The target was a bacterial tetratricopeptide repeat protein with the sequence: MNLDQFQASLDGDQPPEDFASALLVLWYEAKGQWERAHQIAQSMSDPEGAILHAFLHRVEGDLSNAGYWYRRAGQAPFEGSLQQERETLLQRFL

The starting binder was an antibody Fv, with its heavy chain (HC) and light chain (LC) each numbered sequentially: VH: QVQLVQSGGEVKKPGASVKVSCKASGYTRTGYTLSWVRQAPGQGLEWMGWIKFYSGKTNYEQKFQGRVTMTTDTSTGTAYMELRSLTSDDTAVYYCARYVVSDDSSSTNDLKEVWGQGTTVTVSS VL: DIQLTQSPDSLAVSLGERATINCKSSQSLDDDDDGYYILAWYQQKPGQPPKLLIYWNDKRASGVPDRFSGSGSGTDFTLTISSLQAEDVAVYYCQQEGRKTSTFGGGTKVDIK

Backbone model:
């Protein structure tokens, strides 16, 4: 699956059945279902869970929690827009 | 461009309550953690608490625990801060603020914080 | 509770010279047990709301000139204005933002000498 196919999947009411947890986080976030994306990220192993968790806190504008999860992932905070981070995460997990 | 517009100034007596509103112009799906900060005349900034706009989850500074209630109305895009049992020490300008994080692919990491214009609350006998 | 102590209380600096403002935390901000991760710096001019200058210790907010920089870690943080301009006359505040709560420093007034 590529980025264009991911974007097309957002027209549906359900995520593709074969999405792993990381893609489900990104899919639900893109659909505006933050709480569901957050619950999935909480169940994931680090560092993947932590980096997706950090992104979700950036989305909600909670920069202290975002910073905590970036540190837990062993990464510096992402430098760029939320869309740039989303695309980077998609490239990593697609 | 996002702006935060607050309700007008109020004069209150000791023991009363005040409820300040903060309405965002221009809706966004992002940057919805809202902070309340006050500043007494001639004094520094004092953080009161934050609210997650959509979930309603809050955290308050210990000094205000039990006297403050922060709420939101998602249908109108408005946040509220109510402070009860007012004393003259509560005379201040009350601000709401939120981070705005860029959500387009053409931007660098352009974070800013948007502040409301402030609401003056005067508590006098 | 984390307390922030700013020094000096006031500072006079000649135009074009360096201004340095310090913020000291009562606890390390590197320890994330309580979620204290962000140090921010604000500028406030009379009759105006504060303006964010620096977040995440050293990141400039949108539209903030390059002459403003933040540095430090642990308990000791610094705001530097590399070449003071007339429009930089203001009160400056540090703020720590934890995962749950936040506090401000007492402020530092910067004037032209």
């Amino acid at each position: 699956m590529n980025l264009d196919q991911f974007q097309a999947s957002l027209d549906g009411d359900q995520p593709p059945e074969d999405f792993a947890s990381a893609l489900l986080v990104l899919w639900y976030e893109a659909k505006g279902q933050w709480e569901r994306a957050h619950q999935i990220a909480q169940s994931m192993s680090d560092p993947e869970g932590a980096i997706l968790h950090a992104f979700l806190h950036r989305v909600e504008g909670d920069l202290s929690n975002a910073g905590y999860w970036y540190r837990r992932a062993g990464q510096a905070p992402f430098e760029g827009s939320l869309q740039q981070e989303r695309e980077t995460l998609l490239q990593r997990f697609l | 461009q996002v702006q935060l517009v607050q309700s007008g100034g109020e004069v209150k007596k000791p023991g009363a309550s005040v409820k300040v509103s903060c309405k965002a112009s221009g809706y966004t799906r992002t940057g919805y953690t809202l902070s309340w900060v006050r500043q007494a005349p001639g004094q520094g900034l004092e953080w009161m608490g934050w609210i997650k706009f959509y979930s309603g989850k809050t955290n308050y500074e210990q000094k205000f625990q039990g006297r403050v209630t922060m709420t939101t109305d998602t249908s109108t895009g408005t946040a509220y801060m109510e402070l009860r049992s007012l004393t003259s020490d509560d005379t201040a300008v009350y601000y709401c603020a939120r981070y705005v994080v860029s959500d387009d692919s053409s931007s660098t990491n352009d974070l800013k914080e948007v502040w409301g214009q402030g609401t003056t609350v005067t508590v006098s006998s | 509770d984390i307390q922030l102590t700013q020094s000096p209380d006031s500072l006079a600096v000649s135009l074009g010279e360096r201004a340095t403002i310090n913020c000291k935390s009562s606890q390390s901000l590197d320890d994330d047990d309580d979620g204290y991760y962000i140090l921010a710096w604000y500028q406030q001019k009379p009759g105006q709301p504060p303006k964010l200058l620096i977040y995440w210790n050293d990141k400039r907010a949108s539209g903030v000139p390059d002459r403003f920089s933040g540095s430090g870690s642990g308990t000791d943080f610094t705001l530097t204005i590399s070449s003071l301009q007339a429009e930089d006359v203001a009160v400056y505040y540090c703020q720590q933002e934890g995962r749950k709560t936040s506090t401000f420093g007492g402020g530092t007034k910067v004037d032209i000498k």

All structures described here, and all gains, losses and neutral effects, were computed rather than measured.

The first mutant substituted Y to R at LC position 37, in CDR-L1, where the tyrosine had no stable contact with the target. For this binder, the substitution was predicted to be binding-neutral. The arginine found no partner either, which probably explained the lack of effect. The starting design remained the parent sequence, meaning the best design so far and the basis of the next mutant.

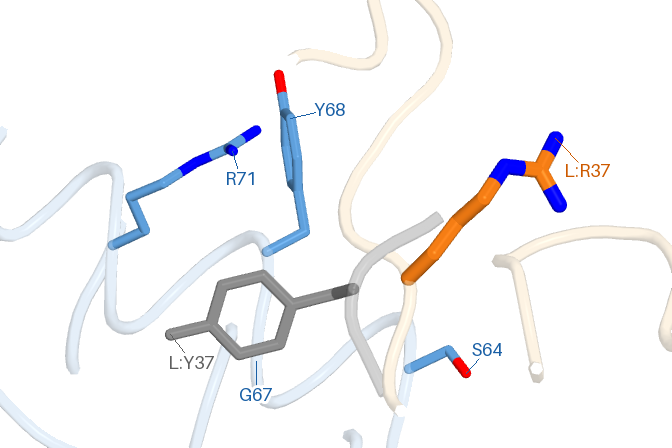
Y to R at LC position 37, with the old side chain in gray, the new one in orange and target residues S64, G67, Y68 and R71 in blue. In every panel, a dashed line is a polar contact in that particular model; only those that persist from model to model count as bonds in the text.

In CDR-H3, D to Y at HC position 110 replaced another residue without a persistent target contact. According to the model, this substitution probably boosted affinity for the target. The tyrosine lay against target loop residues E79 and G80. A broad ring can cover the exposed backbone around a glycine, and removing a negative charge near E79 may also have helped. This mutant became the parent sequence.

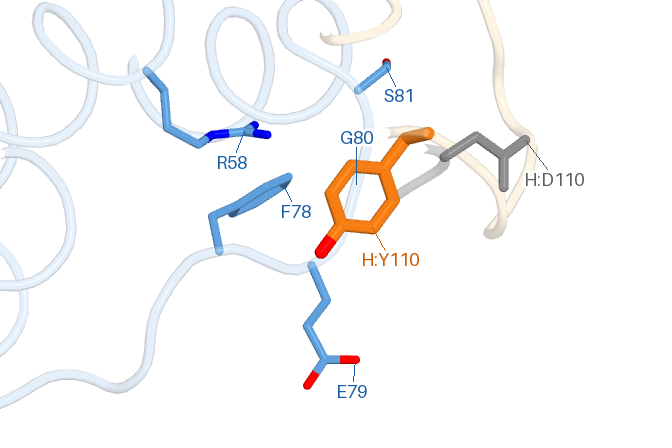
D to Y at HC position 110, shown with target R58 and F78 to S81.

The substitution of R to Y at LC position 99 altered a CDR-L3 residue that hydrogen-bonded to target N65 and packed against N65 and Y68. In simulations of the complex, the mutant was predicted to bind far less favorably than the parent sequence. The tyrosine made only a backbone hydrogen bond to target S64, and elsewhere HC D103 lost its packing against target L82. A rigid ring apparently could not stand in for arginine, whose flexible stem can lie along a helix while its tip donates hydrogen bonds.

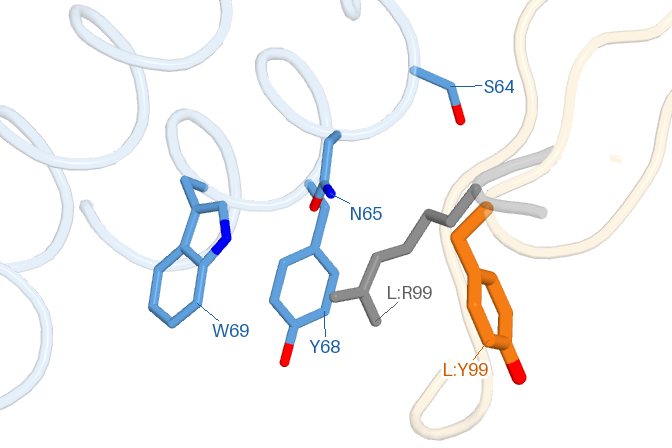
R to Y at LC position 99, shown with target S64, N65, Y68 and W69.

V to T at HC position 101 changed a CDR-H3 residue that rested on target L82. The mutant was predicted to associate with the target less readily than the parent sequence. The threonine still touched L82, although HC D103 no longer did. Because threonine is close to valine in shape but has a hydroxyl in place of a methyl group, the likely cost was added polarity against a hydrophobic leucine.

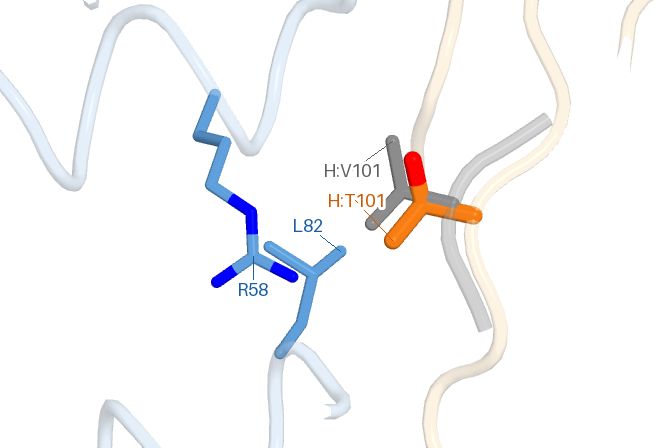
V to T at HC position 101, shown with target R58 and L82.

A double mutant combined the reversion of Y to D at HC position 110 with R to P at LC position 99. The tyrosine had covered target E79 and G80, while the arginine had engaged target N65 and Y68. Together, the substitutions were predicted to hinder binding severely. The aspartate had no stable contact, and the proline only grazed target S64. LC D31 took the place of LC Y36 against target R71, and HC D103 lost contact with target L82. Both substitutions removed interactions and plausibly contributed, but their shares could not be separated.

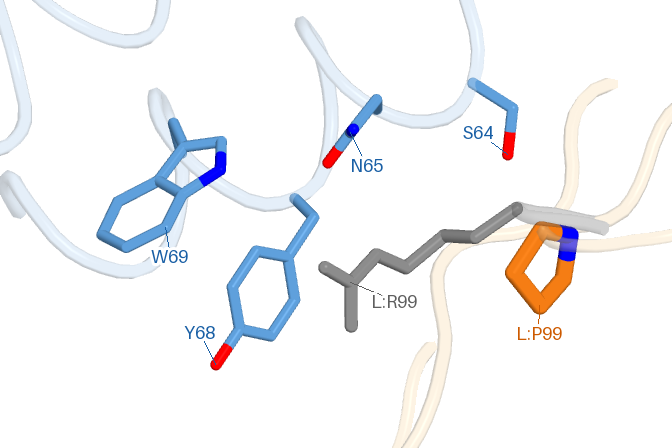
R to P at LC position 99, shown with target S64, N65, Y68 and W69.

Y to K at HC position 110 exchanged the ring lying on target E79 and G80 for a positively charged side chain. The model indicated that this probably lowered affinity. Although a lysine might in principle have paired with E79, it formed no lasting contact. This suggested that the tyrosine's value lay in its packing, beyond simply removing the original negative charge.

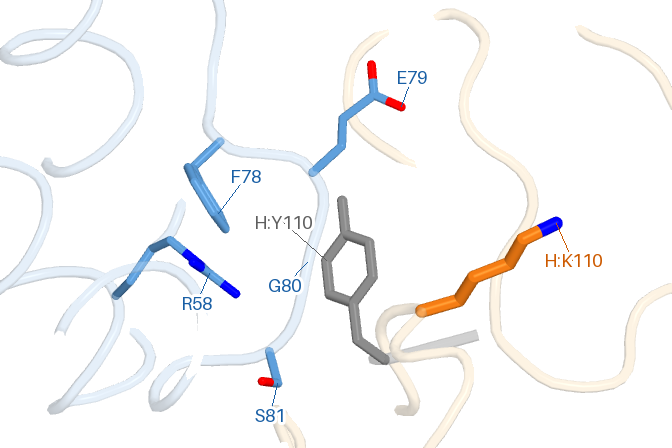
Y to K at HC position 110, shown with target R58 and F78 to S81.

The next mutant paired T to V at HC position 30, in CDR-H1, with S to Q at HC position 105, in CDR-H3. The threonine had packed against target V59 and L82, whereas the serine had only brushed target S81 and Q84. In the modelled complex, the mutant bound about as favorably as the parent sequence, which was retained. HC Q105 packed against target Q83 and hydrogen-bonded to E87 and, through its backbone, to Q84, while the LC D32 backbone gained a bond to target R71. However, HC V30 scarcely reached V59, HC G31 lost its backbone bond to V59, and HC Y32 lost its backbone bond and packing with target E60. The gains may have offset the losses in CDR-H1.

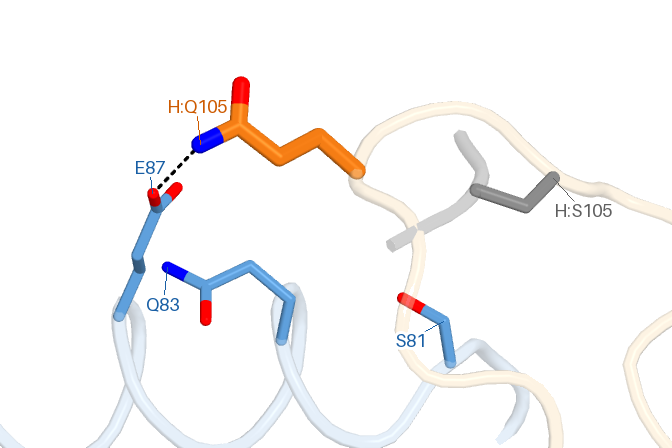
S to Q at HC position 105, shown with target S81, Q83 and E87.

G to R at HC position 31 added a long side chain to a residue that shared a backbone hydrogen bond with target V59. This mutant was expected to associate about as readily as the parent sequence and was not carried forward. The arginine lay against target W34 and E60 and formed a salt bridge with E35. In exchange, the bond to V59 disappeared, along with the packing of HC T30 and the backbone bond between HC Y32 and E60. Accommodating the arginine seemed to cost as much as it provided.

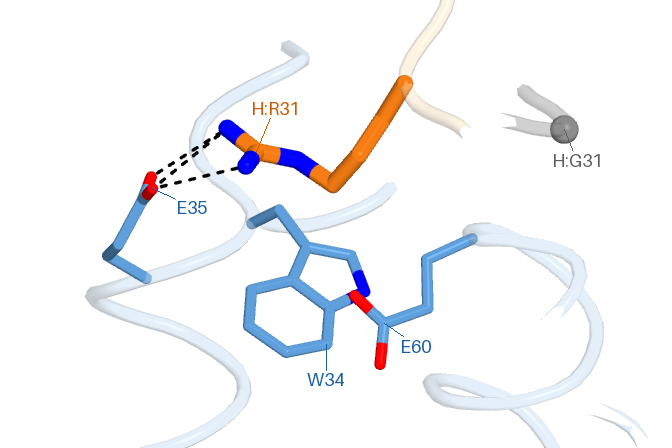
G to R at HC position 31, with the old binder superimposed on the new pose beside target W34, E35 and E60.

T to N at HC position 33 was then combined with S to L at HC position 105. The threonine, in CDR-H1, had hydrogen-bonded to the backbone of target E60 through both its own backbone and its hydroxyl, and the serine had lightly touched target S81 and Q84. For this binder, the pair was predicted to hinder binding. HC N33 kept only the backbone bond, HC L105 packed against Q84, and HC Y32 stopped packing on E60. A looser hold on E60 was a plausible cause, although neither substitution was tested alone.

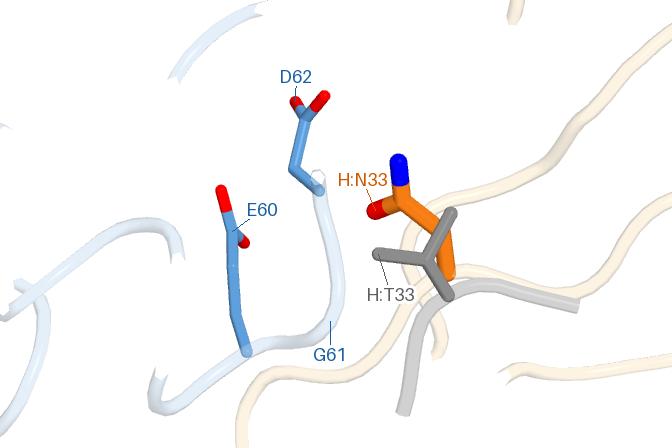
T to N at HC position 33, shown with target E60, G61 and D62.

A single substitution, T to Q at HC position 33, replaced the same threonine bonded to the target E60 backbone. By the model's estimate, it probably reduced affinity. The glutamine preserved the bond between the backbones and reached target D62, but this packing apparently did not compensate for the hydroxyl's lost hydrogen bond.

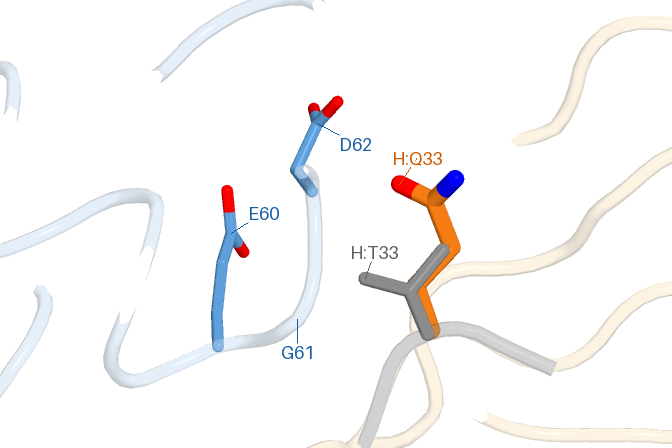
T to Q at HC position 33, shown with target E60, G61 and D62.

In CDR-L1, Y to K at LC position 36 replaced a ring that lay across target G67, Y68 and R71. In simulations, the mutant was predicted to bind less favorably than the parent sequence. The lysine held no steady contact. A glycine leaves an open patch on a helix that probably suited the flat ring, whereas lysine offered no comparable surface and may have been repelled by R71.

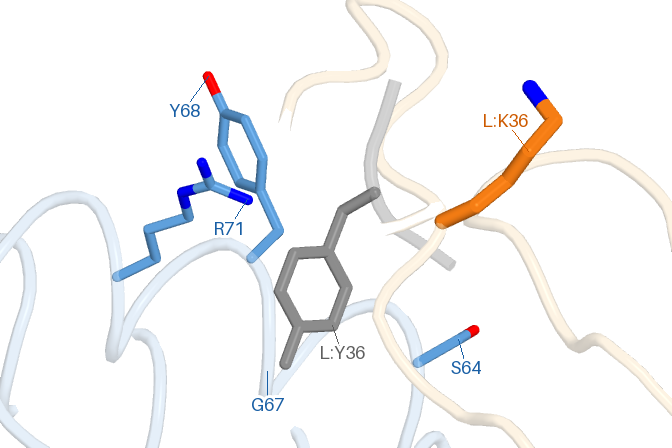
Y to K at LC position 36, shown with target S64, G67, Y68 and R71.

Y to S at HC position 110 put a small polar residue in place of the tyrosine on target E79 and G80. The mutant was computed to associate less readily than the parent sequence. The serine made only marginal contact with target S81. Like the aspartate and lysine variants, it pointed to the ring's packing as the useful feature at this position.

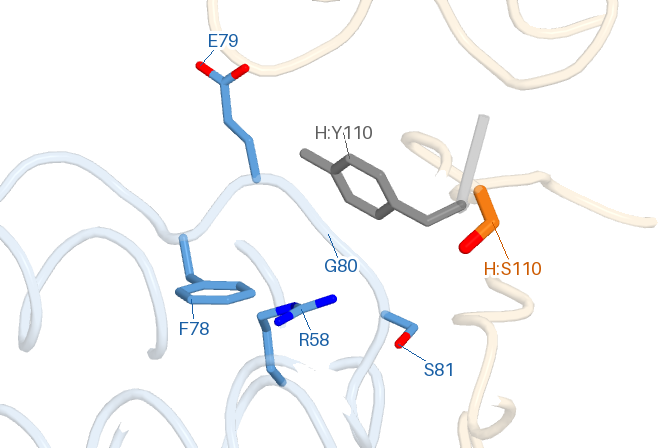
Y to S at HC position 110, shown with target R58 and F78 to S81.

R to S at LC position 99 shortened the side chain that engaged target N65 and Y68. This substitution was predicted to hinder binding. The backbones of LC S99 and LC Y36 gained hydrogen bonds to target S64, but the arginine's contacts were gone. Tyrosine, proline and serine had all failed to hold N65 and Y68, which suggested that bonding to S64 was no replacement for those interactions.

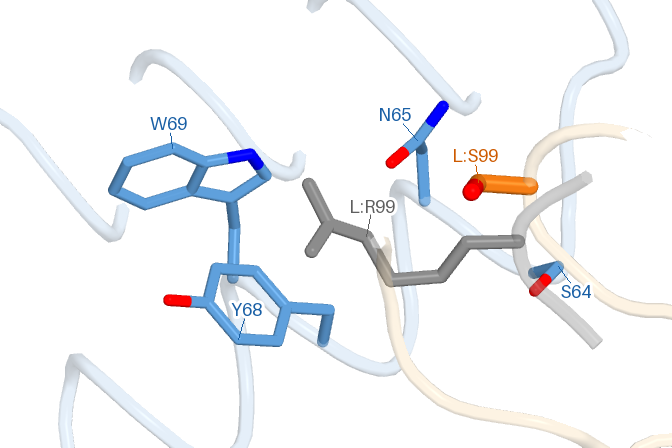
R to S at LC position 99, shown with target S64, N65, Y68 and W69.

T to K at HC position 33 introduced a positive charge where the threonine had hydrogen-bonded to the target E60 backbone. According to the model, this probably boosted affinity. The lysine kept the bond between the backbones, packed against target D62 and formed a salt bridge with it. New packing also appeared between HC Y99 and target G61, HC V101 and target R58, and LC D31 and target R71. Meanwhile, HC T30 left target L82, and HC G31 and Y32 lost their backbone bonds to the target. Since neutral glutamine had also reached D62 without benefit, charge pairing was the likely advantage. This mutant, carrying HC K33 and Y110, became the parent sequence.

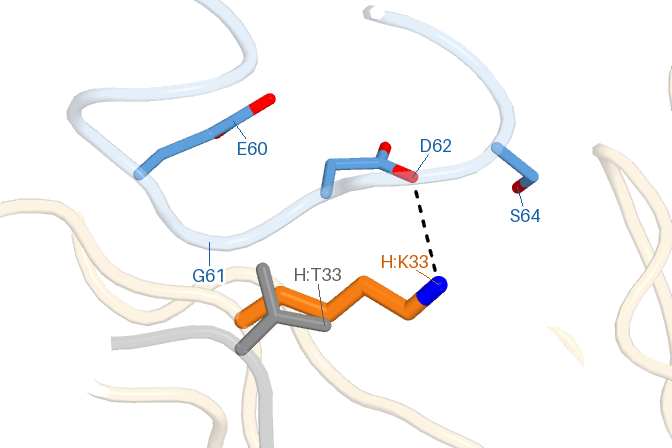
T to K at HC position 33, shown with target E60, G61, D62 and S64.

Two adjacent substitutions followed, G to S at HC position 31 and Y to F at HC position 32. In the new parent sequence, both original residues only skimmed target E60. In simulations of the complex, the mutant was predicted to bind more favorably than that parent. HC S31 packed against target W34 and hydrogen-bonded to E60, while HC F32 remained in marginal contact with E60. The new contacts were the serine's, but without single mutants the gain could be assigned only to the pair. Both substitutions entered the parent sequence.

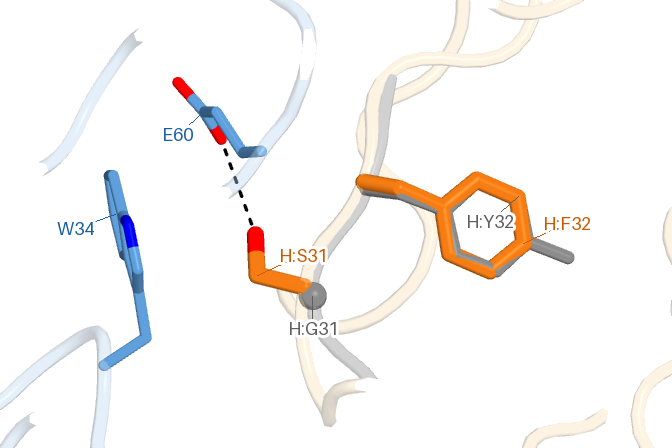
G to S at HC position 31 and Y to F at HC position 32, shown with target W34 and E60.

In CDR-L1, D to T at LC position 30 was combined with I to V at LC position 38. The aspartate had no stable target contact in this parent, and the isoleucine rested on target L63 and S64. The mutant was predicted to associate about as readily as the parent sequence and was not adopted. The threonine likewise had no partner, and the valine still reached L63 and S64, so the smaller hydrophobic side chain appeared sufficient.

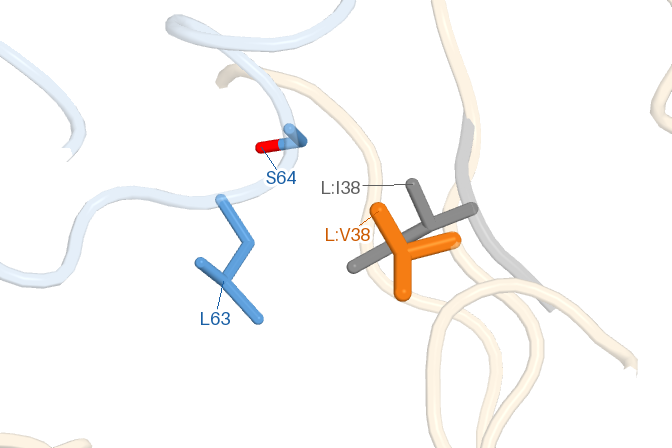
I to V at LC position 38, shown with target L63 and S64.

E to M at HC position 113 changed a CDR-H3 residue with no persistent target contact. For this binder, the substitution was computed to be binding-neutral, and the parent sequence was kept. The methionine also made no contact, so the position probably lay too far from the target for this change to matter.

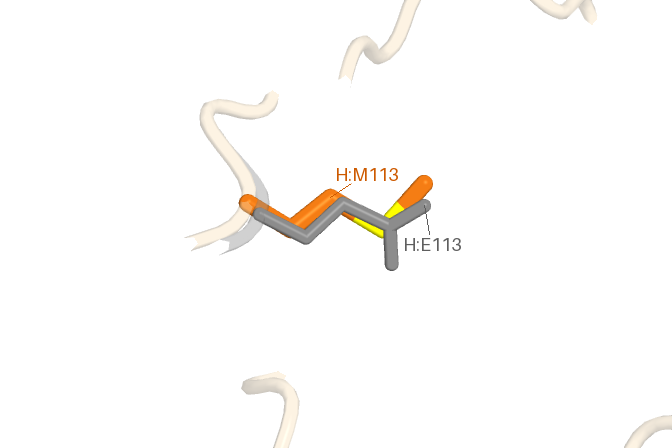
E to M at HC position 113, with no target residue near enough to be drawn.

The best design therefore retained the original LC and carried four HC substitutions: G to S at position 31, Y to F at position 32, T to K at position 33 and D to Y at position 110. It was predicted to bind far more favorably than the starting design, and its interface was modelled with confidence.

Its sequence was: VH: QVQLVQSGGEVKKPGASVKVSCKASGYTRTSFKLSWVRQAPGQGLEWMGWIKFYSGKTNYEQKFQGRVTMTTDTSTGTAYMELRSLTSDDTAVYYCARYVVSDDSSSTNYLKEVWGQGTTVTVSS VL: DIQLTQSPDSLAVSLGERATINCKSSQSLDDDDDGYYILAWYQQKPGQPPKLLIYWNDKRASGVPDRFSGSGSGTDFTLTISSLQAEDVAVYYCQQEGRKTSTFGGGTKVDIK

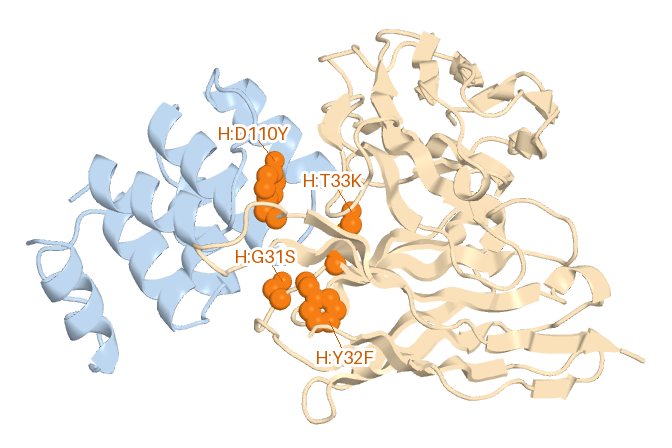
The whole final complex, with the target in pale blue, the binder in pale orange and the side chains that differed from the start as orange spheres.

Taken together, the predictions favored positive charge and hydrogen-bond donors opposite target E60 and D62. HC K33 paired with D62, HC K52 formed salt bridges with both acids, and HC S31, introduced alongside F32, bonded to E60 while touching target W34. They also favored aromatic rings over glycine-containing surfaces, with HC Y110 on target E79 and G80, and LC Y36 on the target helix around G67. Along that helix, arginine at LC position 99 was the only residue tried there that held target N65 and Y68.

The modelled interface further relied on nonpolar packing, with HC V101 against target L82, and HC Y99, HC L111, LC I38 and LC W56 around target L63. Backbone hydrogen bonds ran from HC residues 102 to 105 to the target segment from S81 to Q84, and salt bridges joined HC D103 to target R86 and LC K59 to target E79, although most of these positions were never varied.

The predictions disfavored replacing LC R99, trading the rings at HC 110 or LC 36 for the small or charged residues tried, adding a hydroxyl at HC 101, and placing a neutral amide at HC 33. They showed no clear benefit from substitutions that stayed out of reach of the target, or from longer neutral or charged side chains at HC 105 and HC 31, respectively, in mutants that also gave up CDR-H1 contacts.